# Editing an antibody against a cyanobacterial MpsC domain protein

The target is the Na+-translocating membrane potential-generating system MpsC domain-containing protein from Cyanophyceae.

Target sequence: MDSSFPTRGQLERTLSQRIQALYRAQLEHRPSQVFCQMFDEKIAIILEDVVTQPEQLLVESGKEELGEKVREELDQALQPQLKDLIEEIVGVEVLDILSNTKIETGRTATVAILASPPSVRNS

Starting antibody Fv, with VH and VL each numbered sequentially: VH: QVELVQSGAEVKKPGESLKISCKGSGYDPDLYAIGWVRQAPGKGLEWMGIIDPEDGYTRYSPSFQGQVTISADKSISTAYLQWSSLKASDTAMYYCATLHLLSLKLDYWGQGTLVTVSS VL: DIALTQPASVSGSPGQSITISCTGTSSDVFSKLKISWYQQHPGKAPKLMIYDDSKRPSGVSNRFSGSKSGNTASLTISGLQAEDEADYYCSSYEIPLEITVFGGGTKLTVL

The two are predicted to dock like this:
């Protein structure tokens, strides 16, 4: 009997779709792209165009340090929900999330560390 | 105001093809996918499959894999359910519904399309 | 694979409280599921009443409540009214497989 596990590509697509929805819902700002790649017990997640309008306004007003602090706090505030979302999708515990955002380029790079590789269909 | 409007009832013979539609409005396509649910006369709800309107990705329930085609036209906010060769056992009410991508609930439902397949 | 079992029917009198059960096969799997409940009047589309085990959507009466313990989820309707007479379905989403599963449905009769 064939197990109905998703493929790796299906999980990566679901991660990208739902992480984008998370940012859209929580920050009312949609990243232009969310790219997810799983390898072993790790997930690389790259987000493009993450800077919200209030953050951009702070930077344009010469308050770059405050803009960077706001981004740090937004990223930290989202991290529990991102952790929960990833765990729901891949079916394994997230042990750690390592993330950084460059506000000047509008990119976030995140690596999620999992307790074990997710179950996937080989093909 | 979210609204899902489905195409009208169909009466068909076995072996005929059919494509029914579900046109949506008032929801954010970044937050929702569209699912199809079957209800045979006097029976319960059965999940058929889902389509993500963003990229057209589909996932079918195993019972329906290869039996139907789910598709969408993002430009007119419309999802479709299609049979290439209807069977009498396809007689049922068919609903479309929104699946919220974070809470995974079926918030909004179309009014249903009754498909009757008889000799 | 998830299977959700509901009683075929329940009944109550106006003003009473009733509970509809939704039972899984394993407590370990079931505890990780998020249960939704749908109400369906004859000839009408289902309506979401409860999601995420116990949350009510906007516009749903607080007479409807949901809970989950062990391998059983429950929909409780207090202050039963004639308009509550309908079919009720529990449901869960199987996340890795992206499949929704429905219970068999429960017919509520108000006497």
């Amino acid at each position: 009997m064939d197990s109905s596990f998703p493929t790796r590509g299906q999980l990566e697509r679901t991660l990208s779709q739902r992480i984008q929805a998370l940012y859209r819902a929580q920050l009312e700002h949609r990243p232009s792209q969310v790219f997810c790649q799983m390898f072993d017990e790790k997930i690389a997640i790259i987000l493009e165009d993450v800077v919200t309008q209030p953050e951009q306004l702070l930077v344009e007003s010469g308050k770059e340090e405050l803009g960077e602090k706001v981004r740090e706090e937004l990223d930290q505030a989202l991290q529990p929900q991102l952790k929960d979302l990833i765990e729901e999708i891949v079916g394994v515990e997230v042990l750690d999330i390592l993330s950084n955002t460059k506000i000047e380029t509008g990119r976030t790079a995140t690596v999620a560390i999992l307790a074990s590789p997710p179950s996937v269909r080989n093909s | 105001q979210v609204e899902l409007v489905q195409s009208g009832a169909e009466v068909k013979k076995p072996g005929e093809s059919l494509k029914i539609s579900c046109k949506g409005s008032g929801y954010d396509p970044d937050l929702y996918a569209i699912g199809w649910v079957r209800q045979a006369p006097g029976k319960g709800l059965e999940w058929m499959g889902i389509i993500d309107p963003e990229d057209g990705y589909t996932r079918y329930s195993p019972s329906f894999q290869g039996q139907v085609t789910i598709s969408a036209d993002k430009s007119i906010s419309t999802a479709y359910l299609q049979w290439s060769s209807l069977k009498a056992s396809d007689t049922a009410m068919y609903y479309c519904a929104t699946l919220h991508l974070l809470s995974l609930k079926l918030d909004y439902w179309g009014q249903g399309t009754l498909v009757t397949v008889s000799s | 694979d998830i299977a959700l079992t509901q009683p075929a029917s329940v009944s109550g009198s106006p003003g009473q409280s009733i509970t509809i059960s939704c039972t899984g096969t394993s407590s370990d799997v079931f505890s990780k599921l998020k249960i939704s409940w749908y109400q369906q009047h004859p000839g009408k589309a289902p309506k979401l009443m409860i999601y995420d085990d116990s949350k009510r959507p906007s516009g749903v009466s607080n007479r409807f409540s949901g809970s989950k313990s062990g391998n059983t989820a429950s929909l409780t309707i207090s202050g039963l009214q004639a308009e509550d007479e309908a079919d009720y379905y529990c449901s869960s989403y199987e996340i890795p497989l992206e499949i929704t599963v429905f219970g068999g449905g429960t017919k509520l009769t108000v006497l």

All structures and binding changes here are computed predictions, not measurements.

## 1. Four edits around the binding site

Problem: VH Asp28 and Asp55 form salt bridges with target Arg24 and Arg13, respectively. VH Leu31 rests against target Ala21, Arg24 and Ala25, and VL Leu97 against target Ser4 and Phe5. Would you keep or drop a variant combining VH Asp28 to Glu, Leu31 to Gly and Asp55 to Lys with VL Leu97 to Ile?

Solution: Drop it; predicted binding suffers badly, and no reliable complex emerges. Lost packing and a lysine facing an arginine are plausible causes, though neither is isolated.

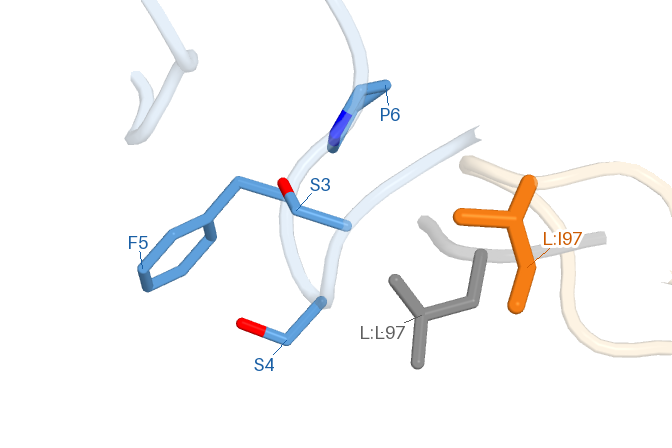
VL Leu97 to Ile, with the old side chain gray, the new one orange, and target Ser3, Ser4, Phe5 and Pro6 blue. Dashes in these pictures mark polar contacts in a single prediction; the discussion ignores those that don't recur across predictions.

## 2. Three charged residues and a leucine

Problem: VH Arg59 hydrogen-bonds to target Gln10, and VH Leu104 grazes target Arg18. VL Lys34 pairs with target Glu88, and VL Glu98 hydrogen-bonds to target Thr14. Would VH Arg59 to Asn and Leu104 to Tyr, plus VL Lys34 to Asn and Glu98 to Lys, tighten or loosen the grip?

Solution: Loosen it greatly, the model predicts. The antibody cannot be placed with confidence, so contacts offer no explanation.

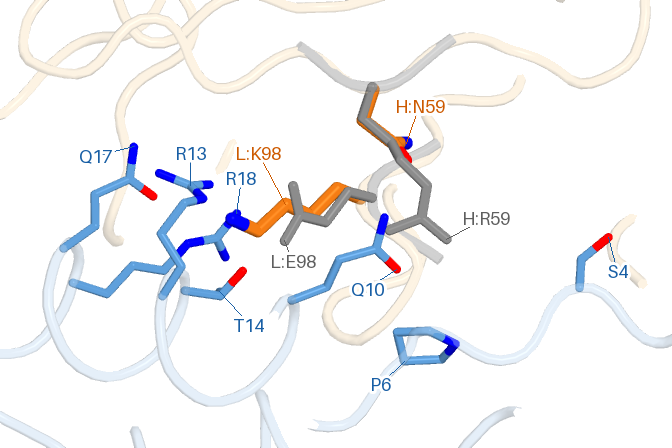
VL Glu98 to Lys and VH Arg59 to Asn, overlaid on the parent's pose near target Gln10, Thr14 and Arg18.

## 3. Two tyrosines, a leucine and a proline

Problem: VH Tyr57 lies against target Arg13, and VH Leu102 against target Ala21 and Leu22. VL Tyr93 hydrogen-bonds to target Arg18, and VL Pro96 touches target Pro6. Would VH Tyr57 to Asp and Leu102 to Gln, with VL Tyr93 to Trp and Pro96 to Met, leave the antibody binding differently from the parent?

Solution: Yes, far more weakly by prediction, with no dependable binding mode. Any of the four edits could contribute.

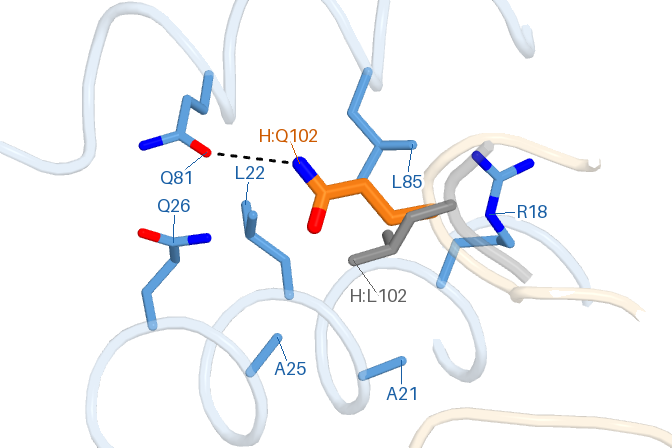
VH Leu102 to Gln, near target Arg18, Ala21, Leu22 and Leu85.

## 4. VH Leu101 to Ser

Problem: VH Leu101, in CDR-H3, sits against Gln17 and Ala21 of a target helix. Which direction does binding move with Leu101 to Ser?

Solution: Downward, in the model. Serine hydrogen-bonds to target Gln17, and both it and VH Leu102 gain backbone hydrogen bonds to target Arg18. These apparently cannot replace leucine's nonpolar packing.

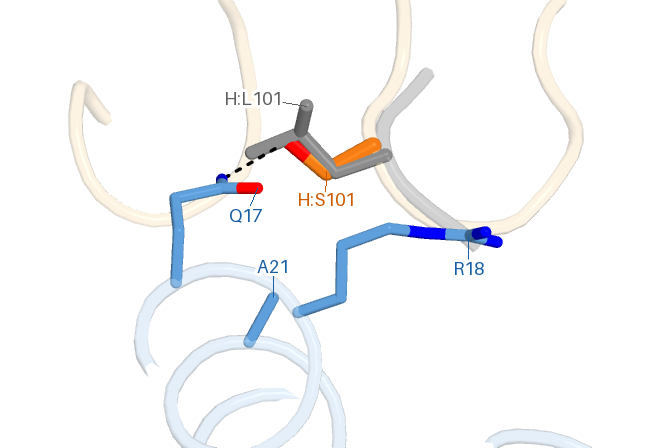
VH Leu101 to Ser, beside target Gln17, Arg18 and Ala21.

## 5. VL Tyr93 to Phe

Problem: VL Tyr93, in CDR-L3, hydrogen-bonds to target Arg18. Should Tyr93 to Phe go into the affinity-maturation round?

Solution: Optional; predicted binding seems unaffected, and the parent keeps tyrosine. Phenylalanine makes no lasting contact, while target Arg18 gains a backbone hydrogen bond with VH Leu102 and a like-charged neighbor in VL Lys34. The hydroxyl looks dispensable.

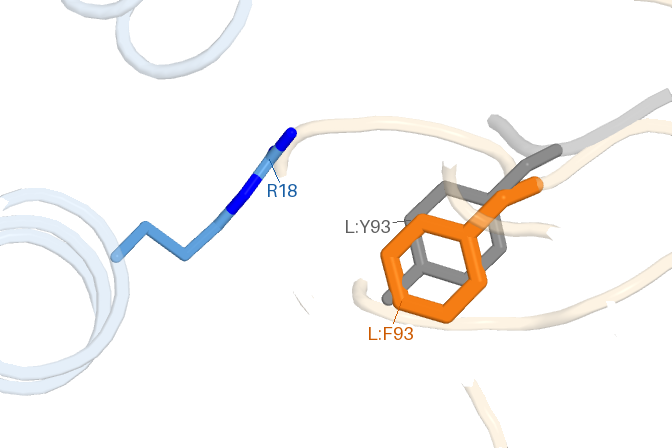
VL Tyr93 to Phe, with target Arg18.

## 6. VH Arg59 to Val

Problem: VH Arg59, in CDR-H2, hydrogen-bonds to target Gln10 and lies near target Arg121. Would you keep the Arg59 to Val variant or drop it?

Solution: Either way; computed binding hardly shifts, and arginine stays. Valine has no stable partner, so losing the bond may offset relief from charge repulsion.

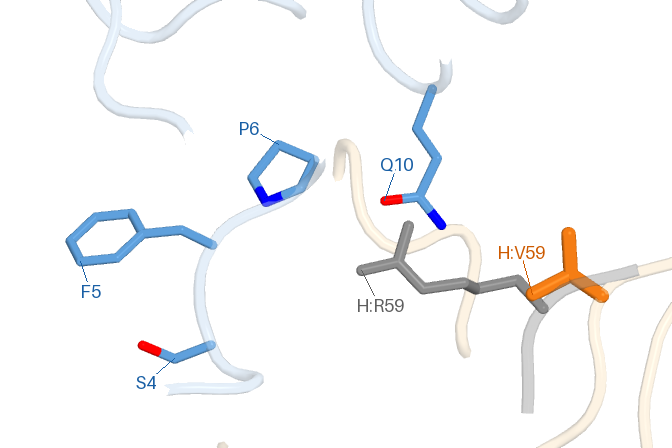
VH Arg59 to Val, near target Ser4, Phe5, Pro6 and Gln10.

## 7. VH Leu102 to Met

Problem: VH Leu102, in CDR-H3, nestles against target Ala21 and Leu22. Would Leu102 to Met tighten or loosen the grip?

Solution: Loosen it, according to the prediction. Methionine keeps both contacts and adds a backbone hydrogen bond to target Arg18, so contacts alone don't explain the loss. Perhaps branched leucine fits better than a more flexible chain.

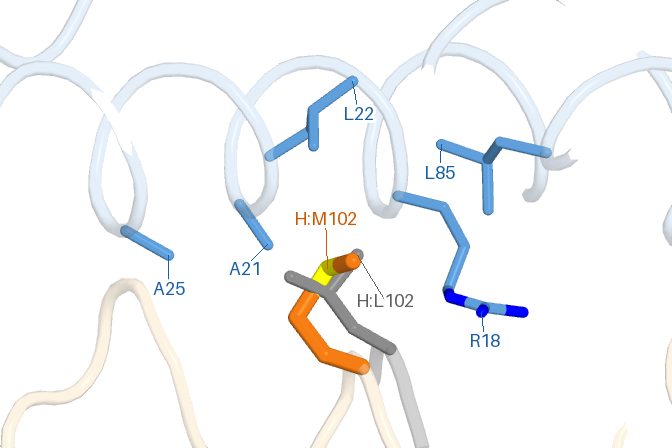
VH Leu102 to Met, facing target Arg18, Ala21 and Leu22.

## 8. VH Leu102 to Asn

Problem: VH Leu102 to Asn puts a similarly sized polar side chain where leucine meets target Ala21 and Leu22. Would this variant bind any differently from the parent?

Solution: Yes, it is predicted to bind much more weakly, and no convincing complex forms. This nonpolar patch probably cannot repay an amide for the water it sheds, which may also apply to glutamine in variant 3.

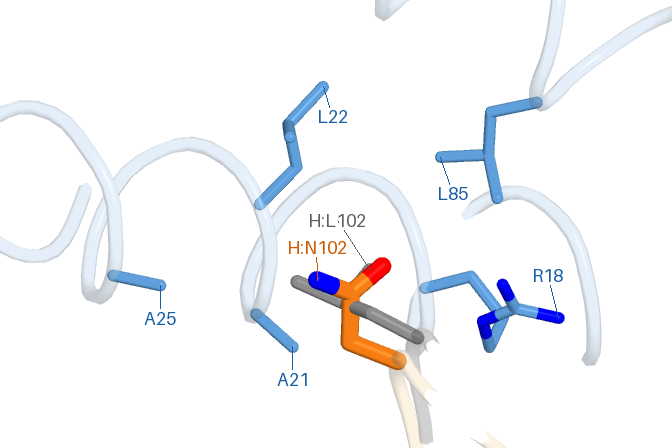
VH Leu102 to Asn, among target Ala21, Leu22, Ala25 and Leu85.

## 9. VH Glu54 to Arg

Problem: VH Glu54, in CDR-H2, has no consistent contact with the target. Which direction does binding move with Glu54 to Arg?

Solution: Upward, as modelled, and this variant becomes the parent. The reason is unclear, since VH Arg54 now sits near target Arg30 and VL Lys34 near target Arg18, both like-charge pairings. VH Leu102 gains a backbone hydrogen bond to target Arg18, but that also appears in variants that don't improve.

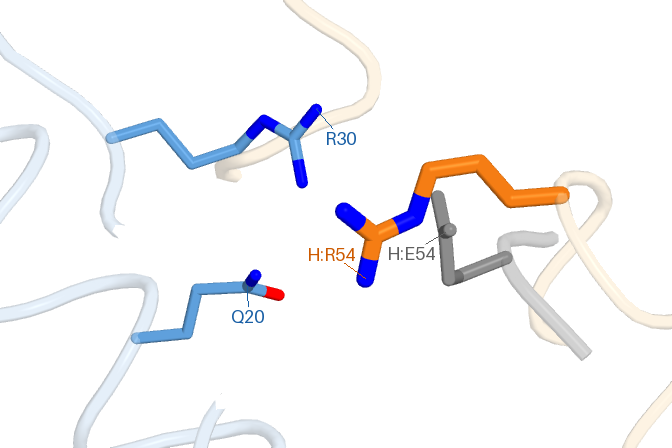
VH Glu54 to Arg, with target Gln20 and Arg30.

## 10. Three aspartates and an isoleucine

Problem: VH Asp30 forms salt bridges with target Arg24 and Arg30. VH Asp52 and Asp55 both pair with target Arg13, the former also bonding to target Gln17. VL Ile95 touches target Glu88 and Ile89. Should VH Asp30 to Gly, Asp52 to Met and Asp55 to Lys, plus VL Ile95 to Trp, go into affinity maturation?

Solution: No; together they severely undermine predicted binding and leave the antibody's placement uncertain. Stripping three acids from beside an arginine-rich surface is a likely cost, though the bulky tryptophan could matter too.

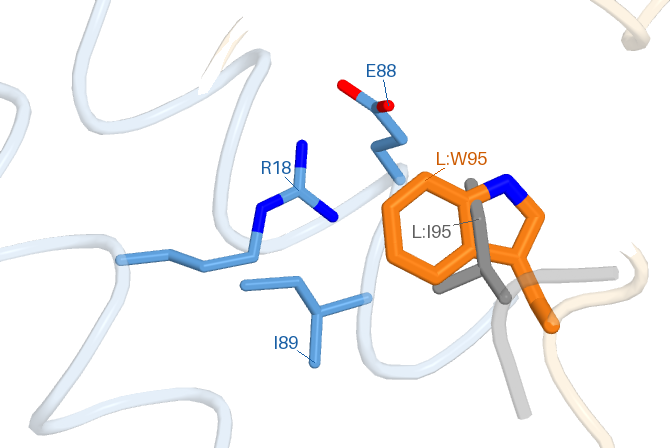
VL Ile95 to Trp, overlaid on the parent's pose near target Arg18, Glu88 and Ile89.

## 11. VL Leu97 to Glu

Problem: VL Leu97, in CDR-L3, leans on Ser4 in the target's N-terminal loop. Would you keep the Leu97 to Glu variant or drop it?

Solution: Drop it; modelled binding suffers. Glutamate only brushes target Ser4 and Phe5, probably because its charge favors water over packing against this loop.

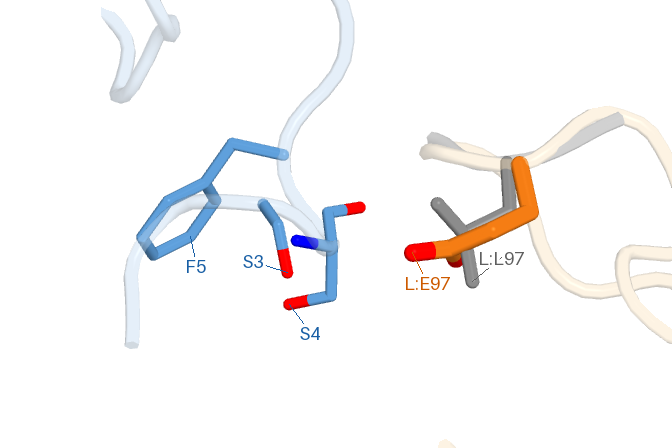
VL Leu97 to Glu, beside target Ser3, Ser4 and Phe5.

## 12. VL Pro96 to Ile

Problem: VL Pro96, also in CDR-L3, meets target Pro6. Would Pro96 to Ile tighten or loosen the grip?

Solution: The grip is expected to loosen. Isoleucine still reaches target Pro6, and VL Lys34 no longer sits near the like charge of target Arg18, so contacts give no clear reason. Proline's rigidity may help shape the loop.

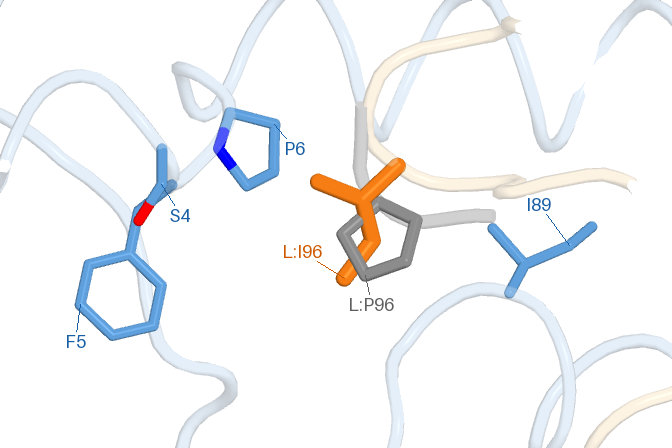
VL Pro96 to Ile, near target Phe5, Pro6 and Ile89.

## 13. VH Asp30 to Trp

Problem: VH Asp30, in CDR-H1, lies against target Arg24 and Arg30 and forms salt bridges with both. Would Asp30 to Trp leave binding any different from the parent's?

Solution: No, the prediction is essentially unchanged, and aspartate stays. Tryptophan rests on target Gln20 and Arg30, and VH Arg54 is no longer close to the latter. New packing and reduced repulsion may balance the lost bridges.

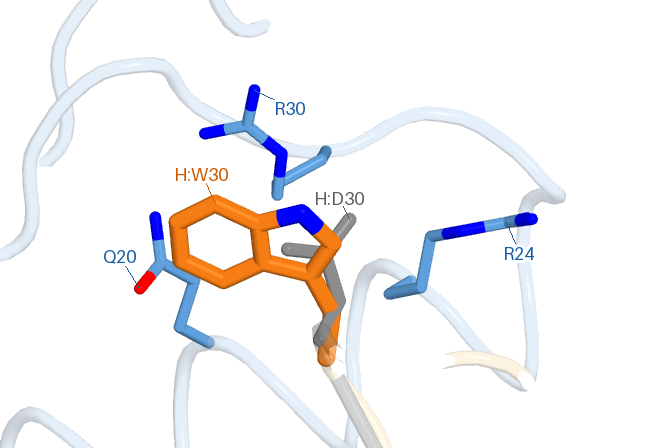
VH Asp30 to Trp, with target Gln20, Arg24 and Arg30.

## 14. VL Glu98 to Asp

Problem: VL Glu98, in CDR-L3, hydrogen-bonds to target Thr14. Which direction does binding move with Glu98 to Asp?

Solution: Upward by prediction, making this the new parent. Aspartate forms a salt bridge with target Arg18, and VH Arg59 settles against target Gln10. Target Arg18 loses its backbone bond with VH Leu102, its packing with VH Leu104 and its closeness to VL Lys34. The shorter acid may place its charge better.

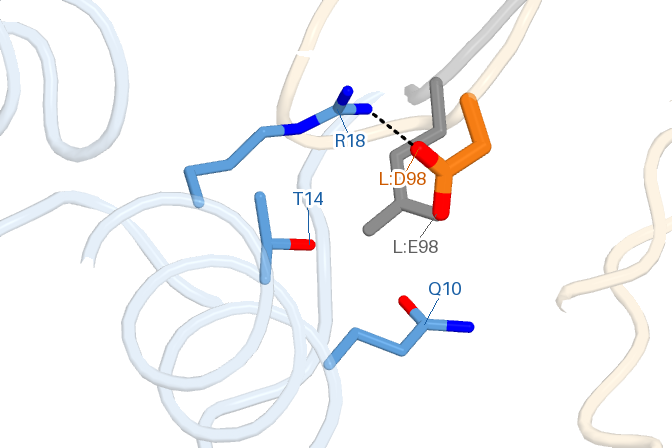
VL Glu98 to Asp, beside target Gln10, Thr14 and Arg18.

## 15. Edits in CDR-H2, CDR-H3 and CDR-L1

Problem: VH Tyr57 lies against target Arg13, and VH Leu99 skims target Arg18. VH His100 and VL Val29 make no persistent target contact. Should VH Tyr57 to Gln, Leu99 to Gln and His100 to Asp, with VL Val29 to Ile, go into affinity maturation?

Solution: Yes; they boost predicted binding greatly, and all four join the parent. VH Gln57 still touches target Arg13, while the other three have no regular target partner. VH Arg59 gains hydrogen bonds to target Thr14 and Gln17, and VH Leu102 regains its backbone bond to target Arg18. VH Asp52 and Asp55 lose their bridges to target Arg13, and VH Leu31 leaves target Ala21. The loops may be settling differently, but no single edit can take the credit.

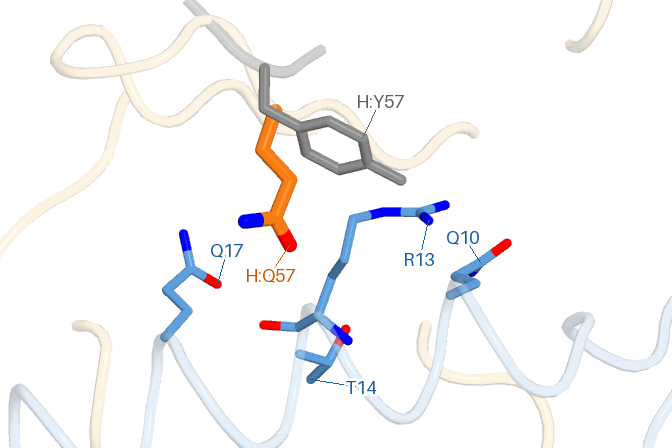
VH Tyr57 to Gln, near target Gln10, Arg13, Thr14 and Gln17.

## 16. VH Asp28 to Glu

Problem: VH Asp28, in CDR-H1, forms a salt bridge with target Arg24. Would you keep or drop Asp28 to Glu on its own?

Solution: Drop it; computed binding suffers although the bridge survives. VH Asp30 loses packing with target Arg24, as does VH Leu31 with target Ala25. VH Arg59 gives up its bond to target Thr14 and nears target Arg121, while VH Leu102 picks up target Leu85. The longer side chain may nudge the interface out of alignment.

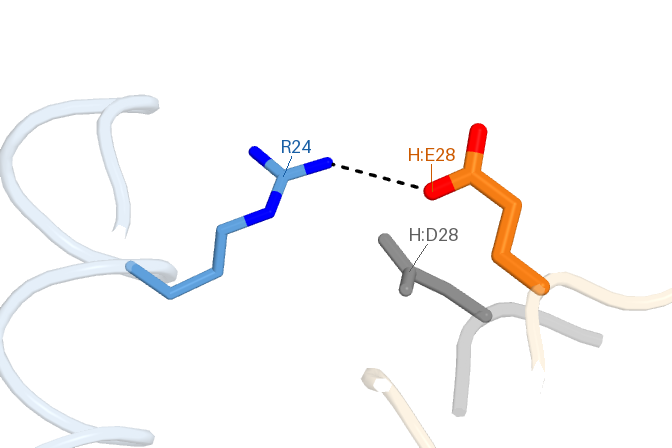
VH Asp28 to Glu, with target Arg24.

## What this target wants from a binder

The best design is variant 15, predicted to bind far better than the start. It carries VH Glu54 to Arg, Tyr57 to Gln, Leu99 to Gln and His100 to Asp, plus VL Val29 to Ile and Glu98 to Asp.

Final sequence: VH: QVELVQSGAEVKKPGESLKISCKGSGYDPDLYAIGWVRQAPGKGLEWMGIIDPRDGQTRYSPSFQGQVTISADKSISTAYLQWSSLKASDTAMYYCATQDLLSLKLDYWGQGTLVTVSS VL: DIALTQPASVSGSPGQSITISCTGTSSDIFSKLKISWYQQHPGKAPKLMIYDDSKRPSGVSNRFSGSKSGNTASLTISGLQAEDEADYYCSSYEIPLDITVFGGGTKLTVL

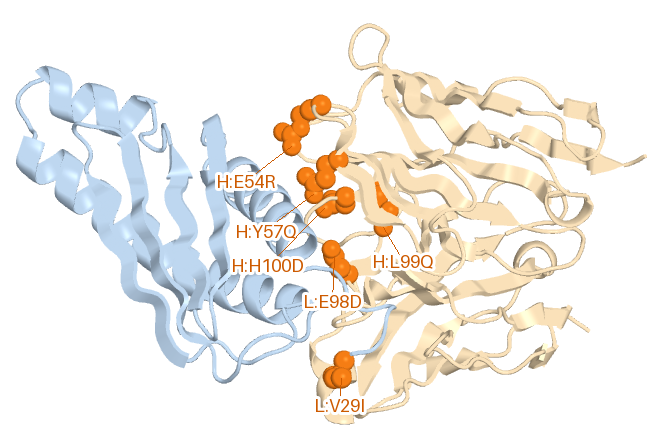
The final complex, with the target pale blue, the antibody pale orange and the edited side chains as orange spheres.

The predictions favor leucines at VH 101 and 102, covering the target helix around Gln17, Ala21 and Leu22. In CDR-L3 they favor VL Pro96, possibly for its rigidity, and VL Leu97 against target Ser4 and Phe5.

Around this packing, they prefer aspartate to glutamate at both VH 28 and VL 98. The first pairs with target Arg24. In the final design, the second hydrogen-bonds to target Gln10 and Thr14 instead of bridging to target Arg18. VH Arg54, which ends up bonded to target Gln20, is also favored, as are the edits of variant 15 taken together.

VH 30, VH 59 and VL 93 each tolerate a substitution that removes polar contacts. The predictions argue against polar replacements for VH Leu101, VH Leu102 or VL Leu97, and against changing several established contacts at once.